The target is a thiamine-binding protein domain-containing protein.

Target sequence: MPSFRATIQITGLRPGHAPEEVMDMAVAAVGASHVVEANQLDIVAGIPRITVRFMVVASEYDAENQFARNAAVSMAHGVNMVATTGALRTFRRSAGKWLTV

Starting binder: NNAPLTAAEEEEAGKELAELVSDFMGEKRKEVLALLKKEKKVTSKVMRRIAIIMKAKFREKYPDFFKKISREPLLPLFLDLLLYMEVKKMAQ

Every structure and outcome here is computed by a prediction model, and none is measured in an experiment.

## Candidate 1: L74A

Leu74, in the binder's fourth helix, rests against the target's Thr11, Ile47 and Pro48. Would L74A make the binder lose grip?

Prediction: Yes, the modelled grip loosens greatly, and the starting design remains the parent. Ala74 only grazes the target's Gly46 and Pro48. A methyl group is probably too small to fill this largely nonpolar patch.

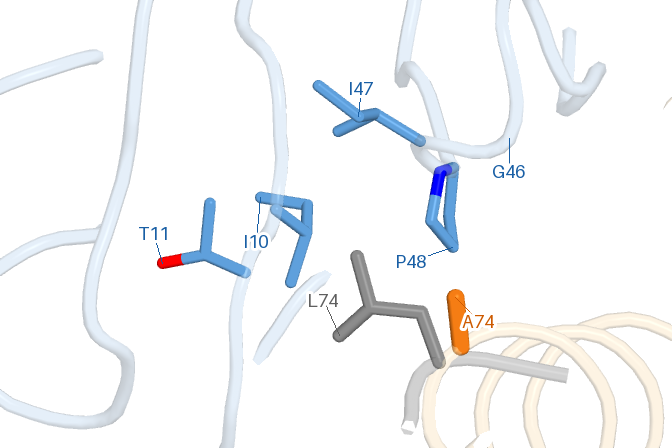
L74A beside target Thr11, Ile47 and Pro48, with the old side chain gray, the new one orange and the target blue. These views use one predicted model apiece and draw its polar contacts as dashes; the text follows the consensus of the predictions, so the two can differ.

## Candidate 2: Y84Q

Tyr84, also in helix 4, lies against the target's Glu20 and hydrogen-bonds to its Asp24. Could Y84Q give a tighter hold?

Prediction: Yes, a tighter computed hold, making this the parent. Gln84 gives up the hydrogen bond but touches target Pro19 and Glu20, while binder Leu77 gains target Ile10 and Thr11. The helix may settle differently around the slimmer side chain.

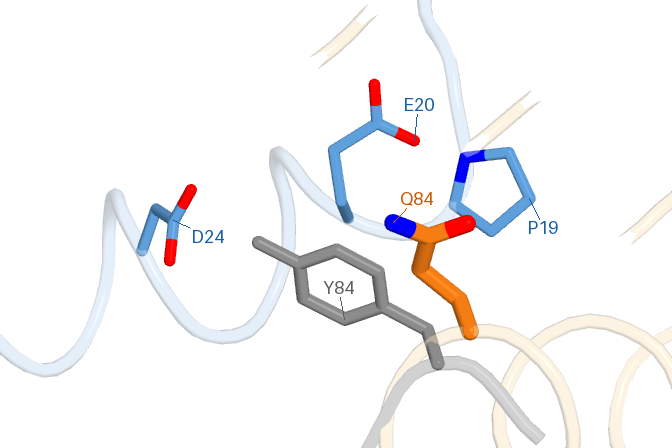
Y84Q with target Pro19, Glu20 and Asp24.

## Candidate 3: L33I

Leu33, in helix 1, has no steady contact with the target. Would swapping the parent for L33I improve our hit?

Prediction: No, it's a lateral move, and the parent stays. Ile33 makes no steady contact either, and the fold apparently accepts either isomer.

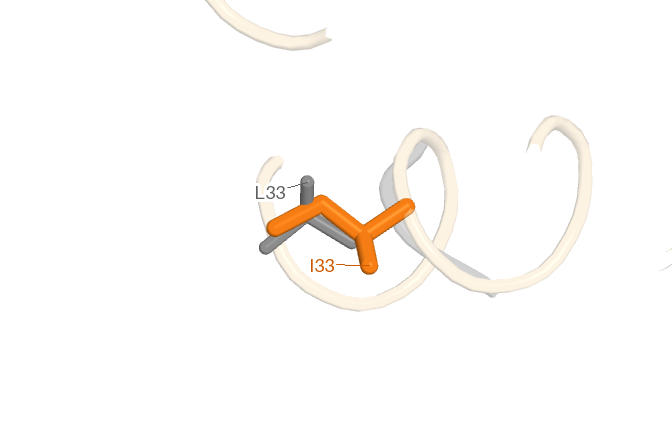
L33I, with no target residue near enough to draw.

## Candidate 4: F78Y

Phe78, in helix 4, covers the target's Leu41, Asp42, Ile43 and Pro48. With F78Y, would the grip weaken?

Prediction: No, the expected grip is about the same, and the change is set aside. Tyr78 covers the same residues, suggesting that the ring does the work and the hydroxyl adds little.

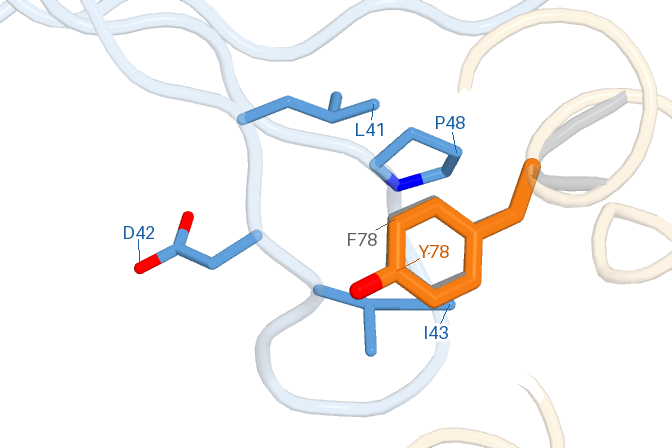
F78Y against target Leu41, Asp42, Ile43 and Pro48.

## Candidate 5: E11G+R48G+F78Y

In the parent, Glu11 of helix 1 has no steady target contact, Arg48 of helix 2 touches target Ala18, and Phe78 sits as before. Could E11G+R48G+F78Y tighten the hold?

Prediction: Yes, the modelled hold tightens, and all three changes carry forward. Gly11 stays clear, Gly48 brushes target Glu20, and Tyr78 keeps the ring's contacts. Binder Ser44 gains a hydrogen bond to target Asp24, while Gln84 loses target Pro19. Removing arginine's bulk may let helix 2 sit better, but neither glycine is tested alone.

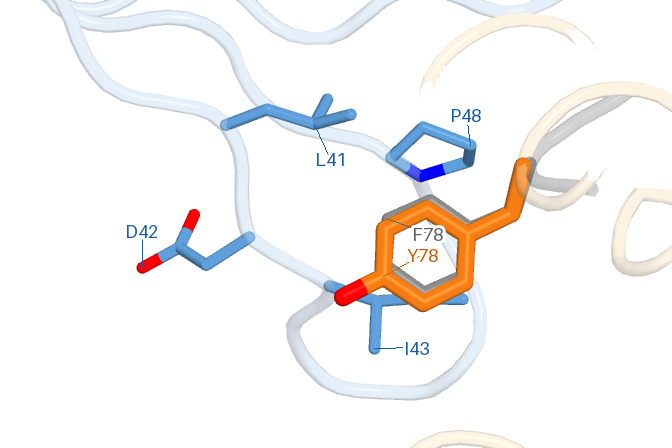
The F78Y change in this candidate, with target Leu41, Asp42, Ile43 and Pro48.

## Candidate 6: G48H

The binder's Gly48 only skims target Glu20. Would G48H be an improvement on the parent?

Prediction: No, a setback, so glycine stays. His48 touches target Ala18, Pro19 and Glu20 and hydrogen-bonds to Glu20, yet binder Ser44 loses its bond to target Asp24. The ring may prop helix 2 away, costing more than its contacts earn.

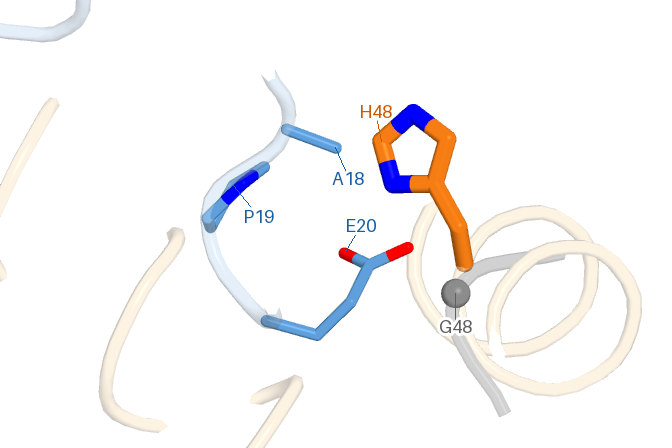
G48H next to target Ala18, Pro19 and Glu20.

## Candidate 7: Q84Y

The binder's Gln84 now touches only target Glu20. If Q84Y restored the original tyrosine, would the binder lose grip?

Prediction: No, its computed grip tightens, giving a new parent. Tyr84 lies against target Glu20 and Asp24 and hydrogen-bonds to Asp24, although binder Leu77 loses target Ile10, Thr11 and Pro48. The opposite change also helped earlier, so the preference seems to depend on the surrounding sequence, perhaps on nearby Gly48.

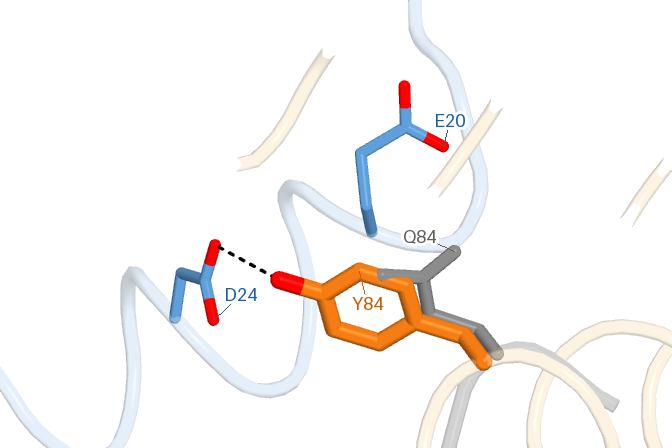
Q84Y with target Glu20 and Asp24.

## Candidate 8: S44E+K45P+L81E

In helix 2, Ser44 hydrogen-bonds to target Asp24 and Lys45 grazes target Glu20. In helix 4, Leu81 sits on target Pro19 and Leu41. Could S44E+K45P+L81E hold more tightly?

Prediction: No, the expected hold is far looser, and the parent stands. The model cannot place this binder with confidence. Glu44 could repel target Asp24, proline could disrupt the helix, and Glu81 would bring charge to a nonpolar surface. Their individual shares are unknown.

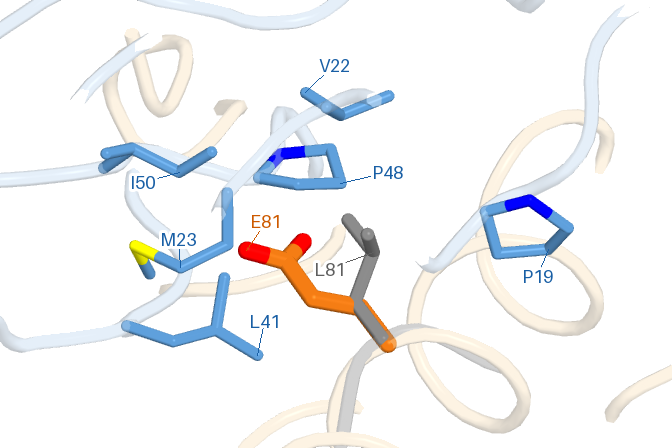
L81E laid onto the parent's pose, near target Pro19, Val22, Met23, Leu41 and Pro48.

## Candidate 9: A7K

Ala7, early in helix 1, makes no steady target contact. Would trading the parent for A7K improve our hit?

Prediction: No, it's a sideways step and is not kept. Lys7 finds no lasting partner, so its charge probably just meets solvent.

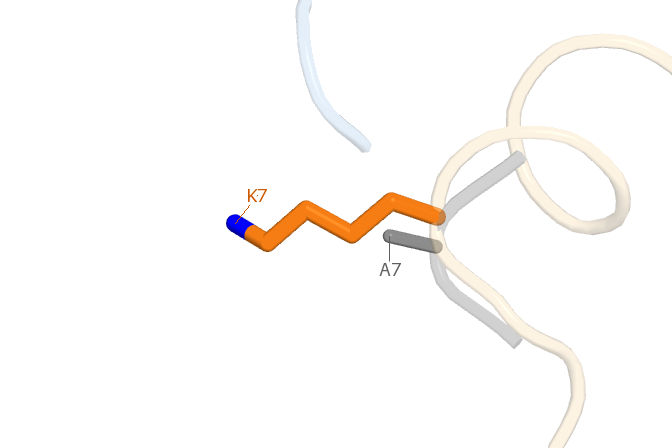
A7K, with no target residue close enough to show.

## Candidate 10: L74F+L77I+L82Y

Along helix 4, Leu74 touches the target's Thr11, Ile47 and Pro48, Leu77 its Gly12 and Leu13, and Leu82 its Leu41. Would L74F+L77I+L82Y loosen the grip?

Prediction: Yes, the modelled grip loosens, so the leucines remain. Each replacement keeps the same partners. Binder Leu81 adds target Ile10 and Val22, and Ser44 adds target Glu20, while binder Glu10 loses target Gly46. These contacts don't explain the decline, though the altered shapes may fit less comfortably.

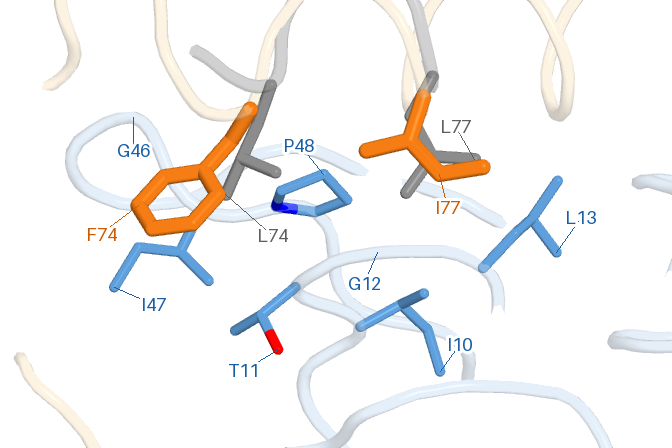
L74F and L77I beside target Thr11, Gly12, Leu13, Ile47 and Pro48.

## Candidate 11: E10A

Glu10, in helix 1, leans on the target's loop residue Gly46. Could E10A give a firmer hold?

Prediction: No, the computed hold stays similar, and the parent is unchanged. Ala10 has no steady target contact, which suggests that this peripheral touch is worth little.

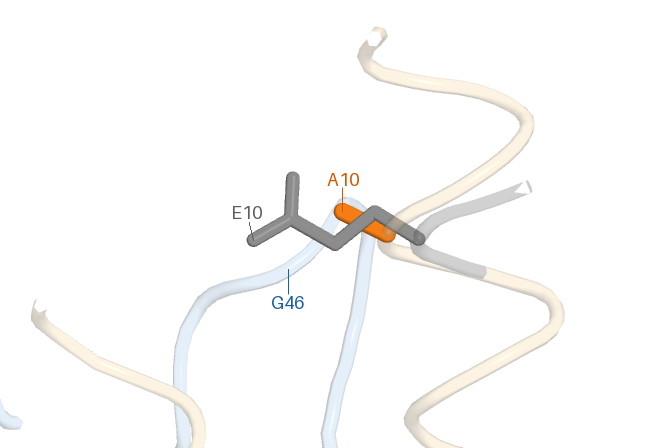
E10A near target Gly46.

## Candidate 12: G48R+E72S+Y78F

The binder's Gly48 brushes target Glu20, its loop residue Glu72 has no steady contact, and Tyr78 covers target Leu41, Asp42, Ile43 and Pro48. Would G48R+E72S+Y78F improve on the parent?

Prediction: No, a large setback, and none is kept. Arg48 touches target Ala18 and forms a salt bridge with Glu20, Ser72 stays clear, and Phe78 keeps the same partners. Given the histidine result, bulk at 48 is the likeliest cause, though it is not isolated here.

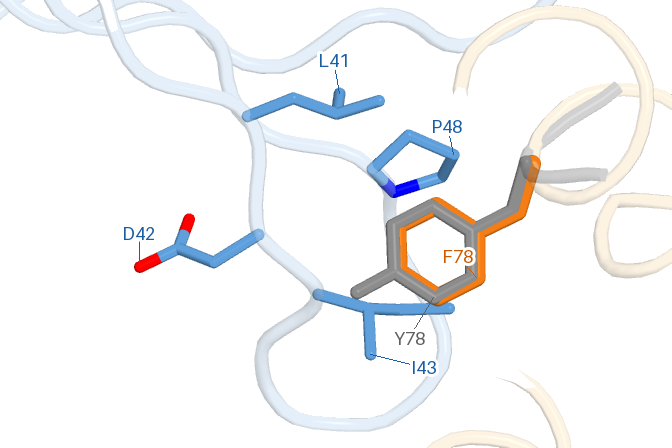
The Y78F change in this candidate, against target Leu41, Asp42, Ile43 and Pro48.

## Candidate 13: G48L

Gly48 of helix 2 still makes only glancing contact with target Glu20. If G48L were made, would the binder lose grip?

Prediction: Yes, its expected grip loosens sharply, and glycine stays. Leu48 presses on target Glu20, while binder Ser44 loses its hydrogen bond to target Asp24 and Tyr84 no longer packs against that residue. Aromatic, charged and aliphatic replacements all accompany setbacks, pointing to a lack of room.

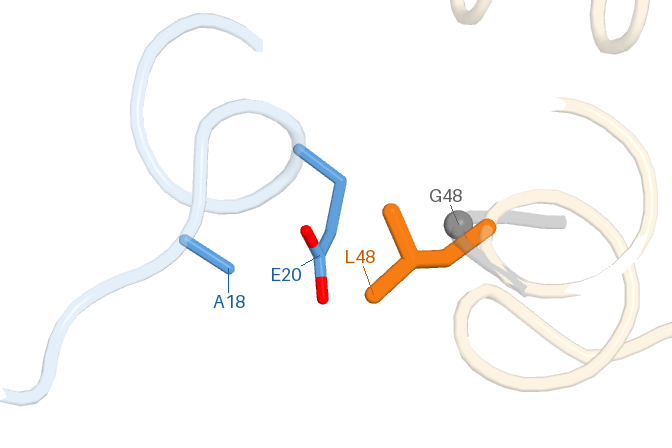
G48L beside target Ala18 and Glu20.

## Candidate 14: E10A+A13V+L82K

In helix 1, Glu10 touches target Gly46 and Ala13 has no steady contact. In helix 4, Leu82 touches target Leu41. Could E10A+A13V+L82K tighten the hold?

Prediction: Yes, a tighter modelled hold, and this becomes the parent. Ala10 grazes target Gly46, Val13 stays clear, and Lys82 still touches target Leu41. Binder Leu77 regains target Ile10 and Thr11, and Ser44 adds target Glu20. E10A alone made little difference, so the gain may involve Val13 adjusting the fold or Lys82 complementing an acidic target surface.

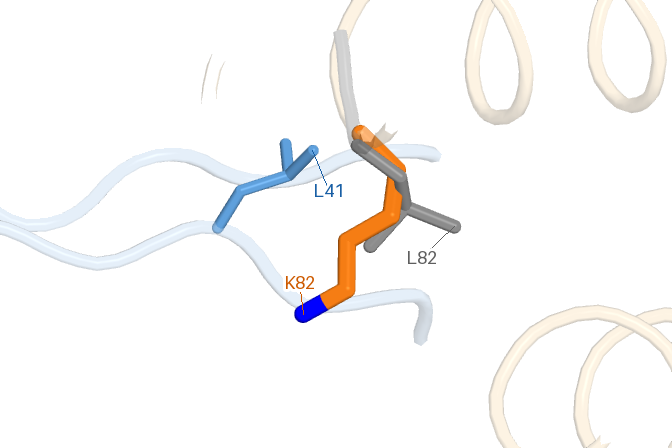
The L82K change beside target Leu41.

## Candidate 15: L74V

The binder's Leu74 still rests on target Thr11, Ile47 and Pro48. Would switching to L74V improve our hit?

Prediction: No, it's a lateral change, so leucine stays. Val74 keeps target Thr11 and Pro48 but loses Ile47. Binder Leu75 gains target Gly46, while Leu77 loses target Pro48. Valine apparently supplies enough nonpolar bulk where alanine does not.

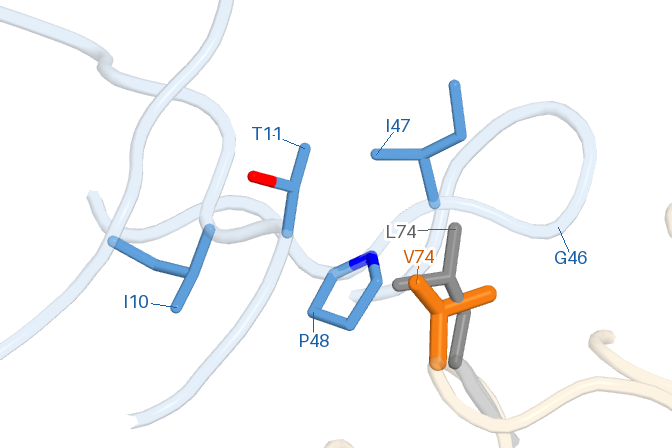
L74V with target Thr11, Gly46, Ile47 and Pro48.

## Candidate 16: S44A+K45F+L77K

The binder's Ser44 touches target Glu20 and hydrogen-bonds to Asp24, Lys45 skims target Glu20, and Leu77 spans target Ile10 through Leu13 plus Pro48. Would S44A+K45F+L77K cost the binder its grip?

Prediction: Yes, the computed grip is far looser, and the parent stays. No reliable binding arrangement emerges. Alanine lacks serine's hydroxyl, phenylalanine replaces a positive charge near target Glu20, and Lys77 could bury a charge. Any of these might contribute.

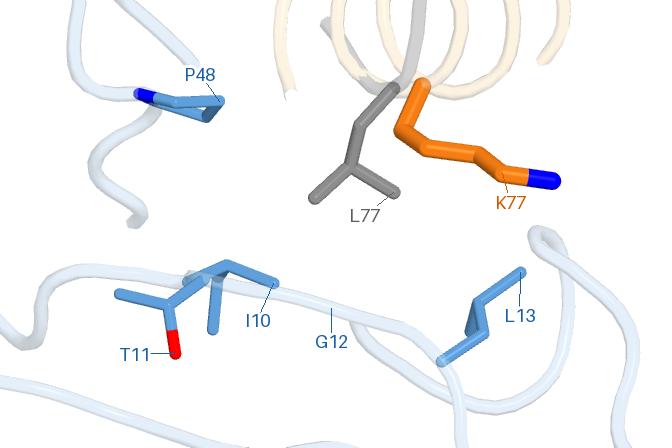
L77K laid onto the parent's pose, with target Ile10, Thr11, Gly12, Leu13 and Pro48.

## Candidate 17: Y78F

The binder's Tyr78 lies across target Leu41, Asp42, Ile43 and Pro48. Could Y78F alone give a tighter hold?

Prediction: No, the expected hold is similar, and tyrosine is retained. Phe78 has the same partners, again suggesting that the hydroxyl is optional.

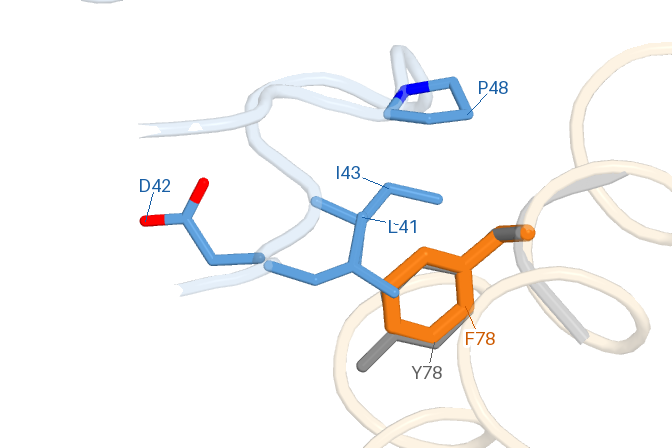
Y78F against target Leu41, Asp42, Ile43 and Pro48.

## Candidate 18: L81V

Leu81, midway along helix 4, now reaches target Ile10, Pro19, Val22 and Leu41. Would exchanging the parent for L81V be an improvement?

Prediction: No, a setback, so Leu81 remains. Val81 reaches only target Pro19 and Leu41. Binder Leu77 loses target Ile10 and Thr11, and Ser44 packs less against target Glu20, though Met85 gains target Gln40. Valine is probably too short for this hydrophobic hollow.

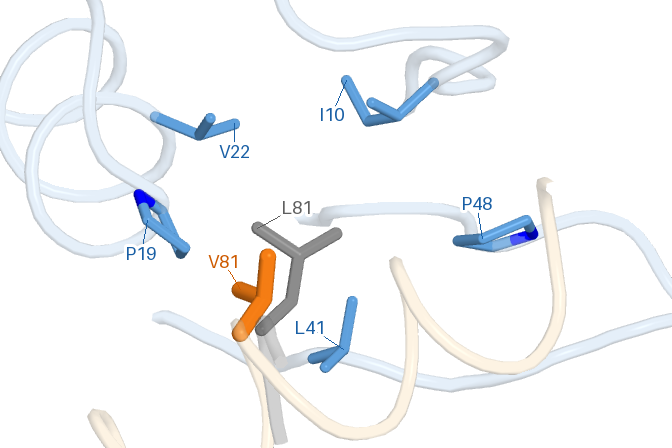
L81V among target Ile10, Pro19, Val22 and Leu41.

## Candidate 19: L75K+Y84S+M85T

In helix 4, Leu75 brushes target Ile43 and Gly46, Tyr84 touches target Glu20 and hydrogen-bonds to Asp24, and Met85 touches target Met23 and Leu41. Would L75K+Y84S+M85T weaken the grip?

Prediction: Yes, the modelled grip weakens, and the parent is kept. Lys75 settles on target Ile43, but Ser84 retains only target Glu20 and Thr85 only target Met23. Binder Ser44 also stops packing against target Glu20. Shorter reach at 84 and 85 is a plausible cause, though no change is isolated.

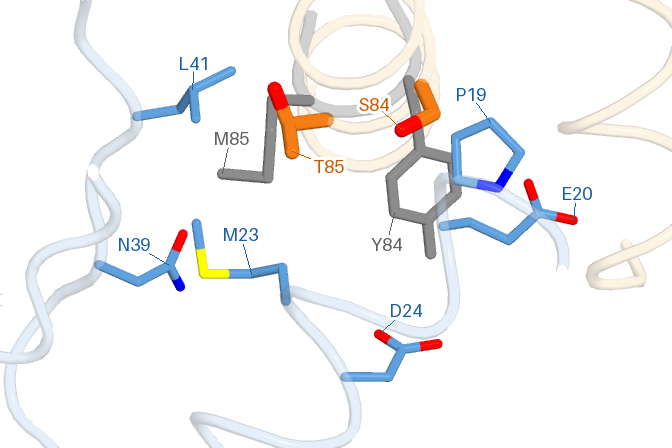
Y84S and M85T near target Glu20, Met23, Asp24 and Leu41.

## What this target wants

The best design is candidate 14, which carries E10A+E11G+A13V+R48G+F78Y+L82K relative to the start. It is predicted to bind far better, with a confidently modelled interface.

Final binder: NNAPLTAAEAGEVGKELAELVSDFMGEKRKEVLALLKKEKKVTSKVMGRIAIIMKAKFREKYPDFFKKISREPLLPLYLDLKLYMEVKKMAQ

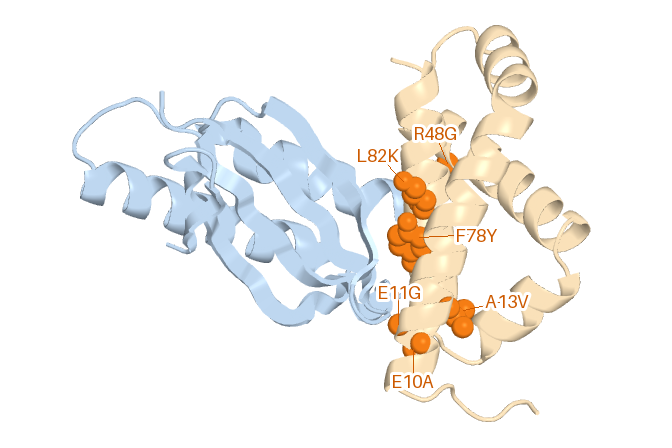
The final complex, with the target pale blue, the binder pale orange and side chains differing from the start as orange spheres.

The predictions favor a nonpolar face on the binder's helix 4. Position 74 needs moderate bulk against target Thr11 and Pro48, with leucine or valine serving. Leu77 covers target Ile10 through Leu13, either phenylalanine or tyrosine suits 78, and 81 prefers leucine's reach toward target Ile10 and Val22. Met85 covers target Met23 and Leu41, while 82 accepts lysine.

At the polar edge, the favored design surrounds target Asp24 with hydrogen bonds from Ser44 and Tyr84 and a salt bridge from Lys88, although Lys88 is never varied and the preference at 84 depends on context. Position 48 does best as glycine.

The predictions argue against bulk at 48, even when it adds a hydrogen bond or salt bridge, and against alanine at 74 or valine at 81. Charge at 77 or 81 and the loss of Ser44 also look risky, though that evidence comes only from combined changes.